User: The target is a DUF503 domain-containing protein from Eubacteriales, possibly just one domain of it, and the binder is a nanobody.

Target sequence: MTTLSARLTFYIPYSVSLKDKRQVCRSLVEKTRNRFNVSIAEVDTQDAHKTLTLGIAVVSGDTAHAQRSLNQIIRFMEEHAEAELIDIEEGA

Starting nanobody: QVQLQESGGGLVQAGGSLRLSCAASGSTSSIKFYGWYRQAPGKQREFVAISFGGFTKYAGSVKGRFTISRDNAKNTVYLQMNSLEPEDTAVYYCNVGNVGAEYWGQGTQVTVSA

Where is the site?

Expert: It spans the target's strand residues Tyr11, Glu84 and Ile86, loop residues Pro13, Tyr14 and Ala81 to Ala83, and nearby helices. Numbering is sequential along each chain, without an antibody scheme. All structures and binding outcomes here are predictions, with no measurements behind them.

User: The binder's Phe52, in CDR2, packs against the target's Pro13, Tyr14, Glu82 and Ala83. Is Phe52→Tyr neutral for binding?

Expert: No, it's predicted to be detrimental, and the variant has no reliable pose. The added hydroxyl may not fit this snug spot.

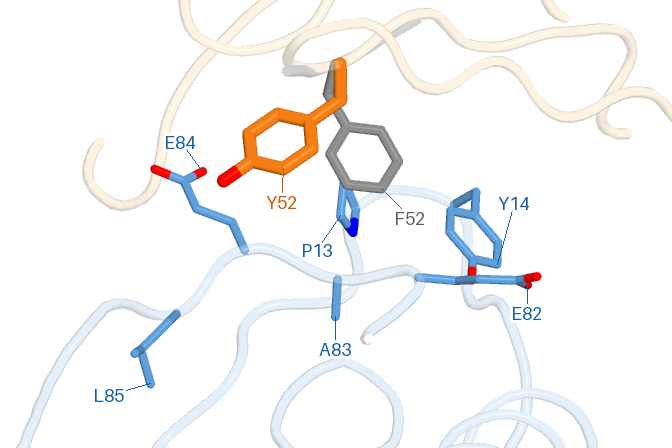
Phe52→Tyr laid onto the earlier pose near Pro13, Tyr14, Glu82 and Ala83, with the old side chain gray, the new one orange and target residues blue. In every panel, a dashed line is a polar contact in that particular model; the description keeps to bonds found in a majority of the models.

User: Phe33, in CDR1, rests on the target's Tyr11 and Pro13. What is the net effect of Phe33→Met?

Expert: A predicted loss in binding, again without a dependable pose. Flexible methionine probably cannot replace a flat ring against these cyclic side chains.

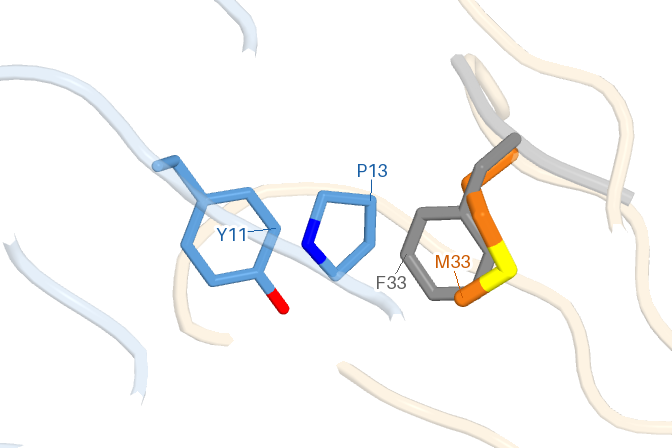
Phe33→Met beside the target's Tyr11 and Pro13.

User: Back at Phe52, on the target's loops, should we expect Phe52→Leu to improve the binder?

Expert: Yes, improvement is expected, and this becomes the baseline. Leucine keeps Pro13 and Ala83 but releases Tyr14 and Glu82. The binder's Val99 gains a backbone hydrogen bond to Glu84 and packing on Ile86, while its Glu102 loses a salt bridge to the target's Lys50. A smaller hydrophobic residue may let CDR3 settle against the strand.

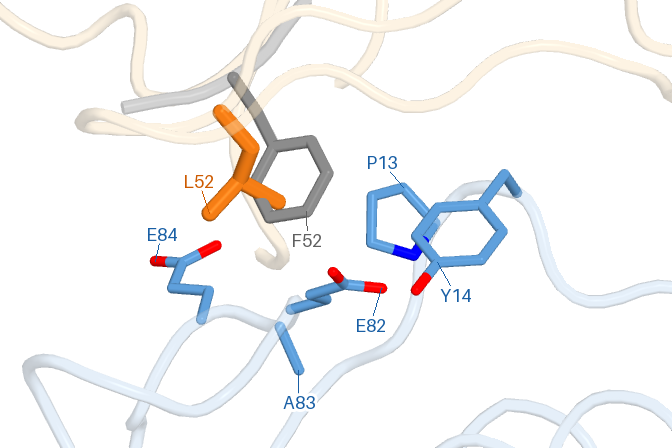
Phe52→Leu among the target's Pro13, Tyr14, Glu82 and Ala83.

User: The binder's Ile50, in CDR2, contacts Pro13 and Tyr14. What's the verdict on Ile50→Thr?

Expert: Unfavorable, with weaker predicted binding. Threonine retains Tyr14 but loses Pro13, probably being too short and polar to cover both.

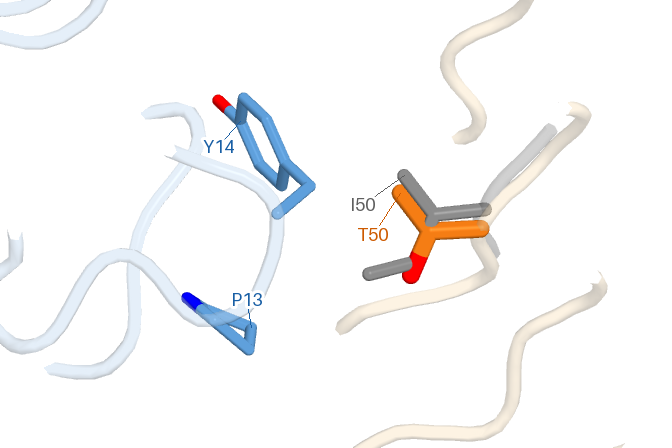
Ile50→Thr next to the target's Pro13 and Tyr14.

User: Val99, in CDR3, touches Tyr11 and Ile86, and its backbone bonds to Glu84. Is Val99→Leu a neutral change?

Expert: No, it's computed to be harmful. The packing remains and the binder's Glu102 now leans on Tyr11, but the backbone hydrogen bond disappears. Leucine's shape may push the backbone away from the strand.

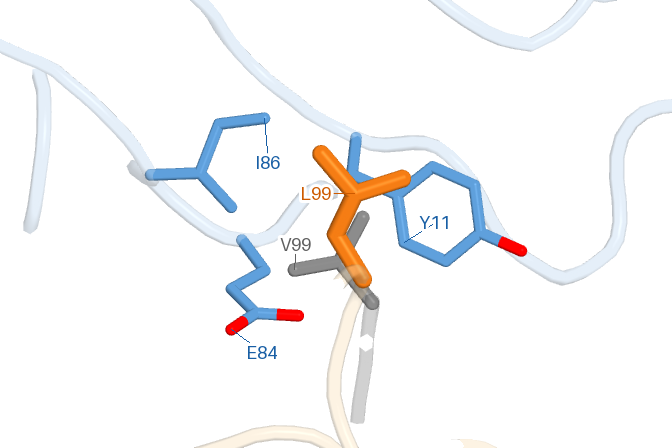
Val99→Leu with the target's Tyr11, Glu84 and Ile86.

User: Phe55, in CDR2, lies against the target's Glu82. What does Phe55→Glu do overall?

Expert: It has no net effect on predicted binding, so phenylalanine stays. Glutamate forms a salt bridge with the target's Lys31 and touches His80, but sits near the negative Glu82. Attraction and repulsion may cancel.

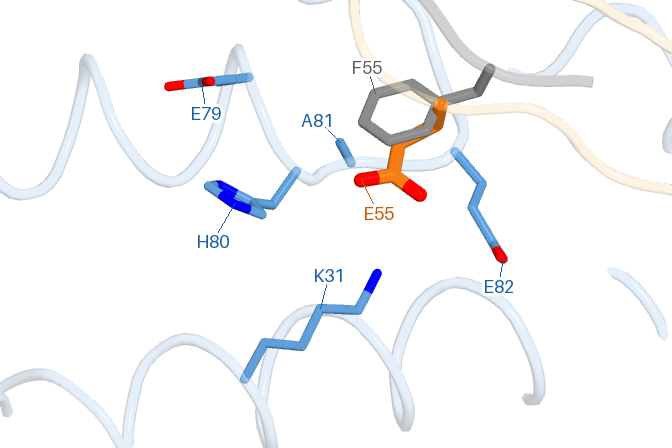
Phe55→Glu near the target's Lys31, His80 and Glu82.

User: In the baseline, Phe33 packs on Pro13. Would Phe33→Trp help?

Expert: No, expect no meaningful change, and the baseline stands. Tryptophan also covers Pro13, while the binder's Val99 adds packing on Glu84. Either aromatic ring seems to serve.

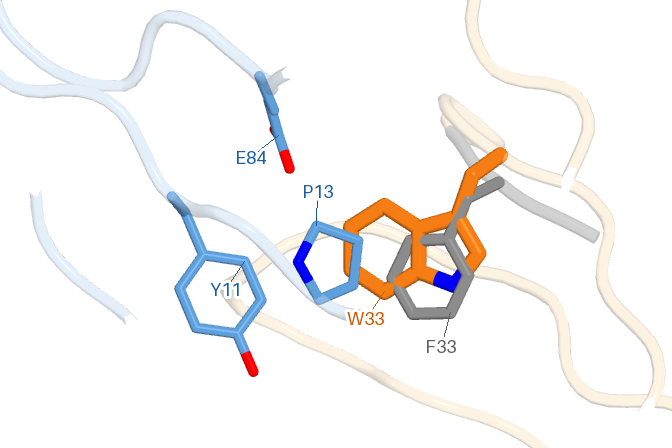
Phe33→Trp beside the target's Tyr11, Pro13 and Glu84.

User: Leu52 sits on Pro13 and Ala83. What's the verdict on Leu52→Arg?

Expert: Strongly unfavorable: predicted binding is far weaker, and no convincing pose emerges. Despite the target's nearby glutamates, a long, charged side chain probably suits this nonpolar spot poorly.

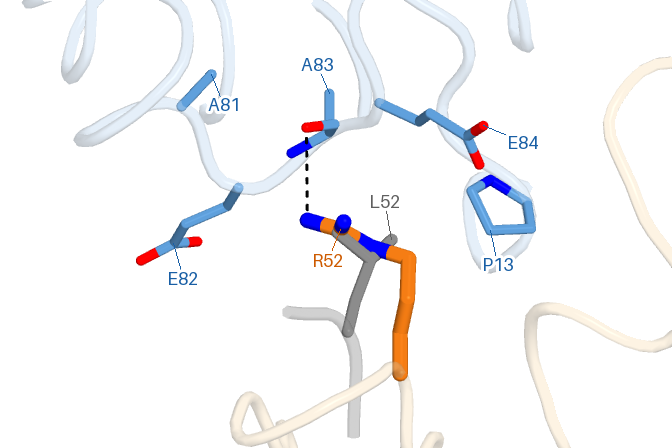
Leu52→Arg near the target's Pro13, Glu82, Ala83 and Glu84.

User: Asn98, in CDR3, only grazes Glu84. Is Asn98→Ile neutral?

Expert: Yes, neutral in the prediction, and it isn't kept. Isoleucine is just as peripheral. Elsewhere, the binder's Phe33 picks up Tyr11 and Glu84, its Tyr37 hydrogen-bonds to Pro13's backbone, and its Val99 loses Tyr11, with no apparent net benefit.

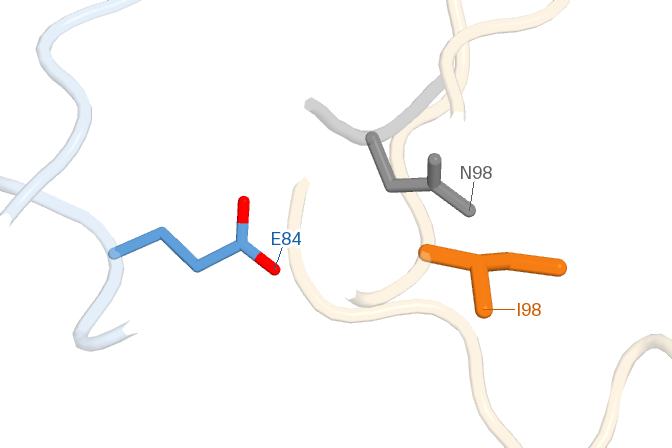
Asn98→Ile by the target's Glu84.

User: Glu102, in CDR3, hydrogen-bonds to Tyr11. What is the net effect of Glu102→Trp?

Expert: A net loss in modelled binding. Tryptophan still hydrogen-bonds to Tyr11 and adds packing on Tyr11 and Pro13, so the contacts don't explain the decline.

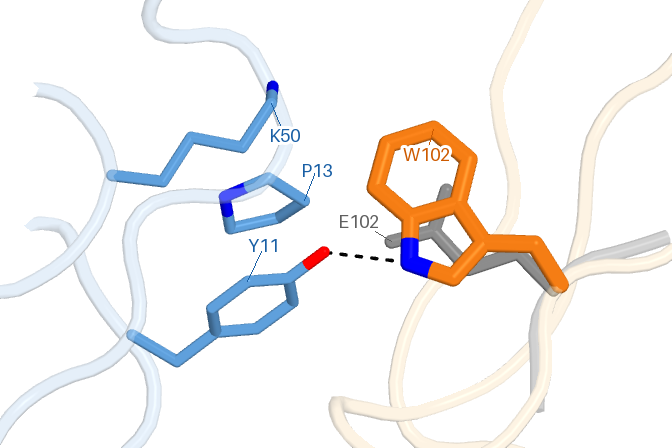
Glu102→Trp with the target's Tyr11, Pro13 and Lys50.

User: Phe33 touches Pro13, Lys57 in CDR2 touches Tyr14, and Gly100 in CDR3 has no lasting contact. Should Phe33→Trp/Lys57→Ile/Gly100→Lys improve the binder?

Expert: Yes, improvement is expected, and all three enter the baseline. Trp33 covers Tyr11 and Pro13, Ile57 packs on Tyr14 and Glu82, and Lys100 finds no steady partner. The binder's Phe55 gains Ala81, while its Glu102 loses the bond to Tyr11. Broader packing may be responsible, but no single mutation can take the credit, and Trp33 alone was predicted neutral.

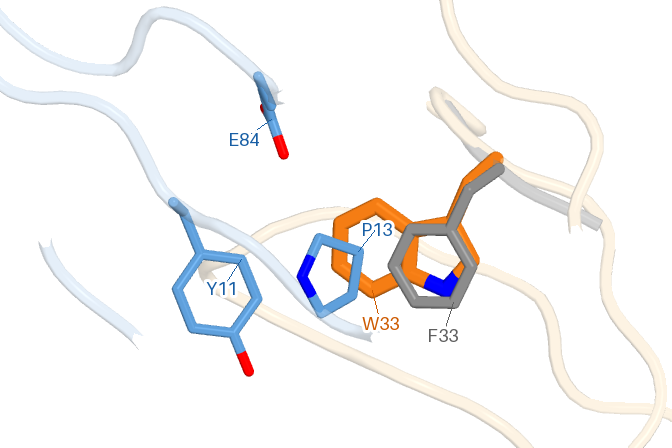
Phe33→Trp, from the combined variant, near the target's Tyr11, Pro13 and Glu84.

User: Val99 still has Tyr11, Ile86 and its backbone bond to Glu84. What's the verdict on Val99→His?

Expert: Favorable: predicted binding improves, making this the baseline. Histidine preserves those contacts, packs on Glu84 and adds a side-chain hydrogen bond to it. A polar ring seems well matched to a strand surface where an acid lies beside hydrophobic residues.

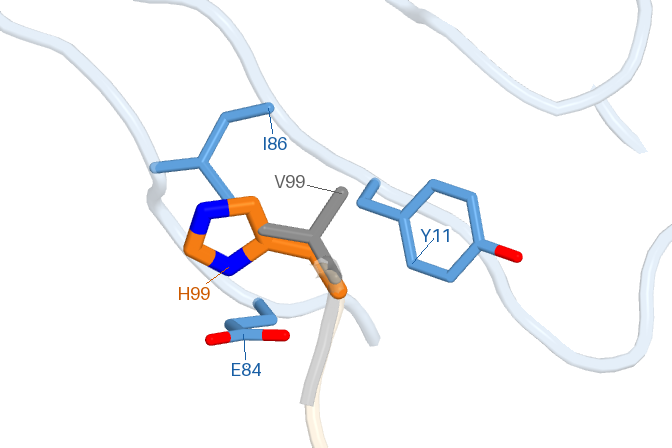
Val99→His against the target's Tyr11, Glu84 and Ile86.

User: Next door, Asn98 still just brushes Glu84. Is Asn98→Ser neutral?

Expert: Yes, it's predicted to be, and asparagine remains. Serine hardly reaches Glu84 either, suggesting that this side chain contributes little.

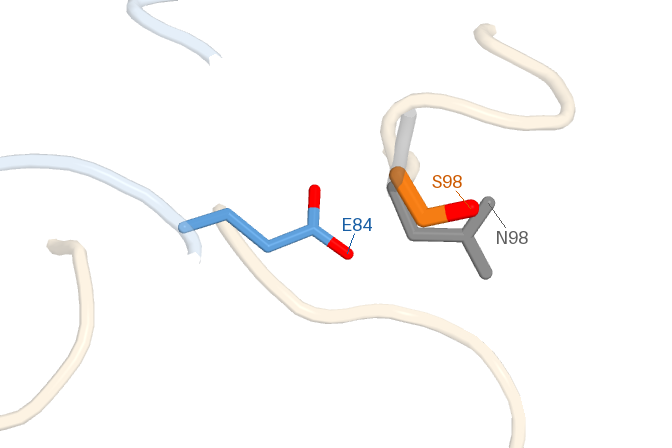
Asn98→Ser by the target's Glu84.

User: Lys32, in CDR1, packs on Glu84, Ile50 on Pro13 and Tyr14, and Leu52 on Pro13 and Ala83. What is the net effect of Lys32→His/Ile50→Val/Leu52→Lys?

Expert: A computed loss in binding, with a shifted pose. His32 meets the target's Glu78, Val50 only skims Pro13 and Glu84, and Lys52 touches Ala83 and hydrogen-bonds to the backbone of Glu78 and Ala81. The binder's Trp33 trades Pro13 for Glu84 and Ile86, its Phe47 reaches Pro13, and its His99 loses Tyr11 and the backbone bond to Glu84. The new contacts apparently don't compensate, though the mutations' effects can't be separated.

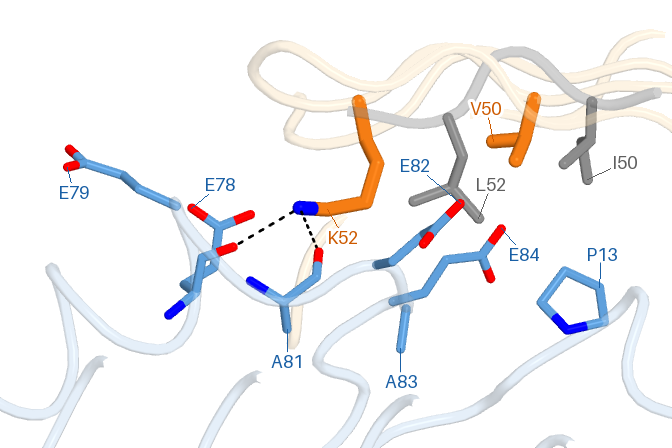
Leu52→Lys and Ile50→Val near the target's Pro13, Glu78, Ala81 and Ala83.

User: With Ile50 on Pro13 and Tyr14 in the baseline, should Ile50→Phe bring an improvement?

Expert: No, expect a decline. Phenylalanine keeps both contacts, but the binder's Leu52 slips from Pro13 to Glu84, which its Trp33 also engages by packing and hydrogen bonding. The bulkier ring may displace its neighbors.

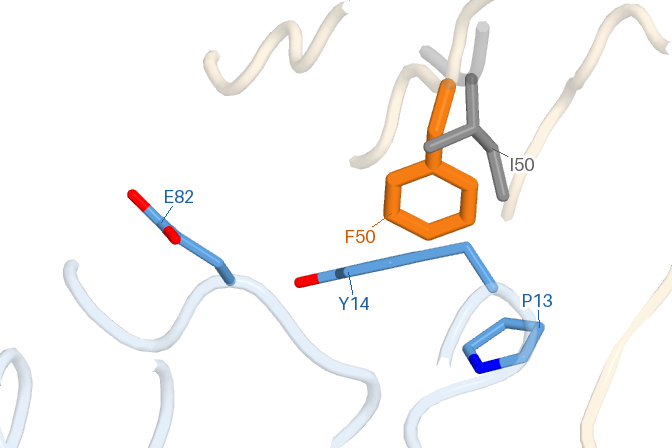
Ile50→Phe against the target's Pro13 and Tyr14.

User: Ile57 contacts Tyr14 and Glu82. What's the verdict on Ile57→Tyr?

Expert: Very unfavorable, with much weaker predicted binding. Tyrosine holds Tyr14 but loses Glu82. Its rigid ring may fit poorly between them, though that lost contact hardly explains so large a drop.

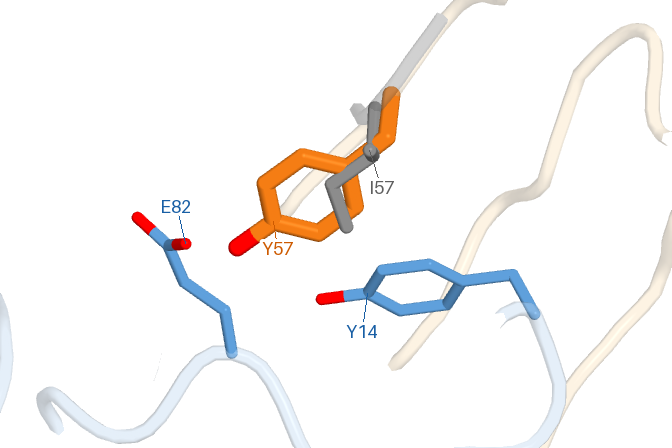
Ile57→Tyr beside the target's Tyr14 and Glu82.

User: Lys32 touches Glu84, Leu52 touches Pro13 and Ala83, and His99 hydrogen-bonds to Glu84 while packing on Tyr11 and Ile86. Is Lys32→Leu/Leu52→Phe/His99→Leu neutral?

Expert: No, it's predicted to be highly detrimental, leaving no trustworthy pose. Phe52 and Leu99 each fared worse than alternatives earlier, and Glu84 loses polar neighbors, but the blame can't be apportioned.

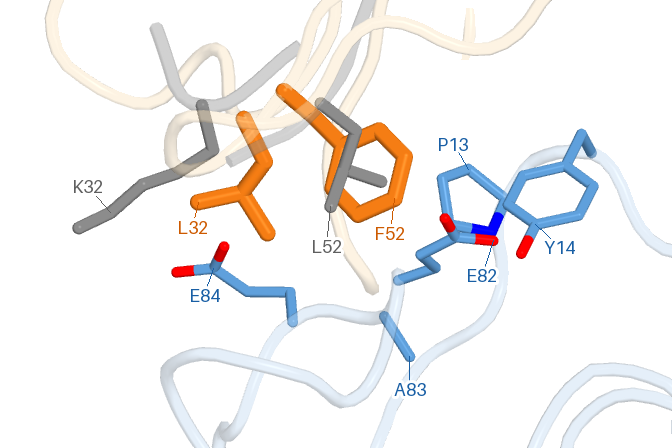
Leu52→Phe and Lys32→Leu near the target's Pro13, Ala83 and Glu84.

User: Which design is best overall?

Expert: The one carrying Phe33→Trp/Phe52→Leu/Lys57→Ile/Val99→His/Gly100→Lys. It is predicted to bind far better than the start, with moderate confidence in its interface.

Final nanobody: QVQLQESGGGLVQAGGSLRLSCAASGSTSSIKWYGWYRQAPGKQREFVAISLGGFTIYAGSVKGRFTISRDNAKNTVYLQMNSLEPEDTAVYYCNVGNHKAEYWGQGTQVTVSA

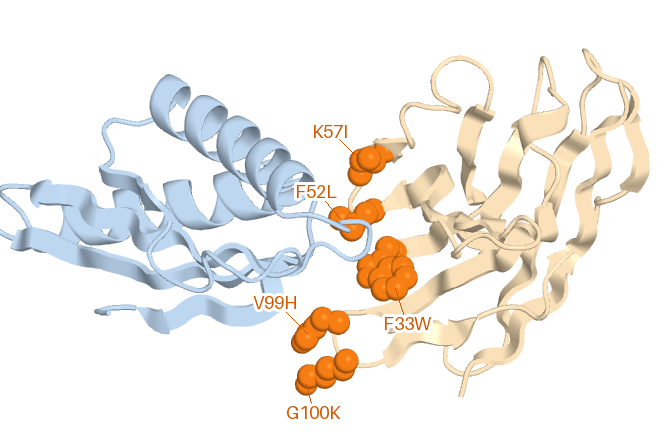
The final complex, with the target pale blue, the binder pale orange and side chains that differ from the start as orange spheres.

User: What does this target want from a binder?

Expert: The predictions favor well-fitted hydrophobic cover over the target's Pro13, Tyr14 and Ala83. On the binder, that means an aromatic ring at 33, isoleucine at 50 and leucine at 52, with framework Phe47 on Tyr14. Isoleucine at 57 bridges Tyr14 and Glu82, though it arrived with other mutations. Along the strand, they favor histidine at 99, packing on Tyr11 and Ile86 and hydrogen-bonding to Glu84 through both backbone and side chain, with Lys32 also against Glu84. Binder positions 55 and 98 tolerate the substitutions tried.

They disfavor aromatic rings at binder positions 50 and 52, tyrosine at 57, threonine at 50, arginine at 52, methionine at 33, leucine at 99 and tryptophan at 102. Added bulk or extra contacts alone don't ensure better predicted binding.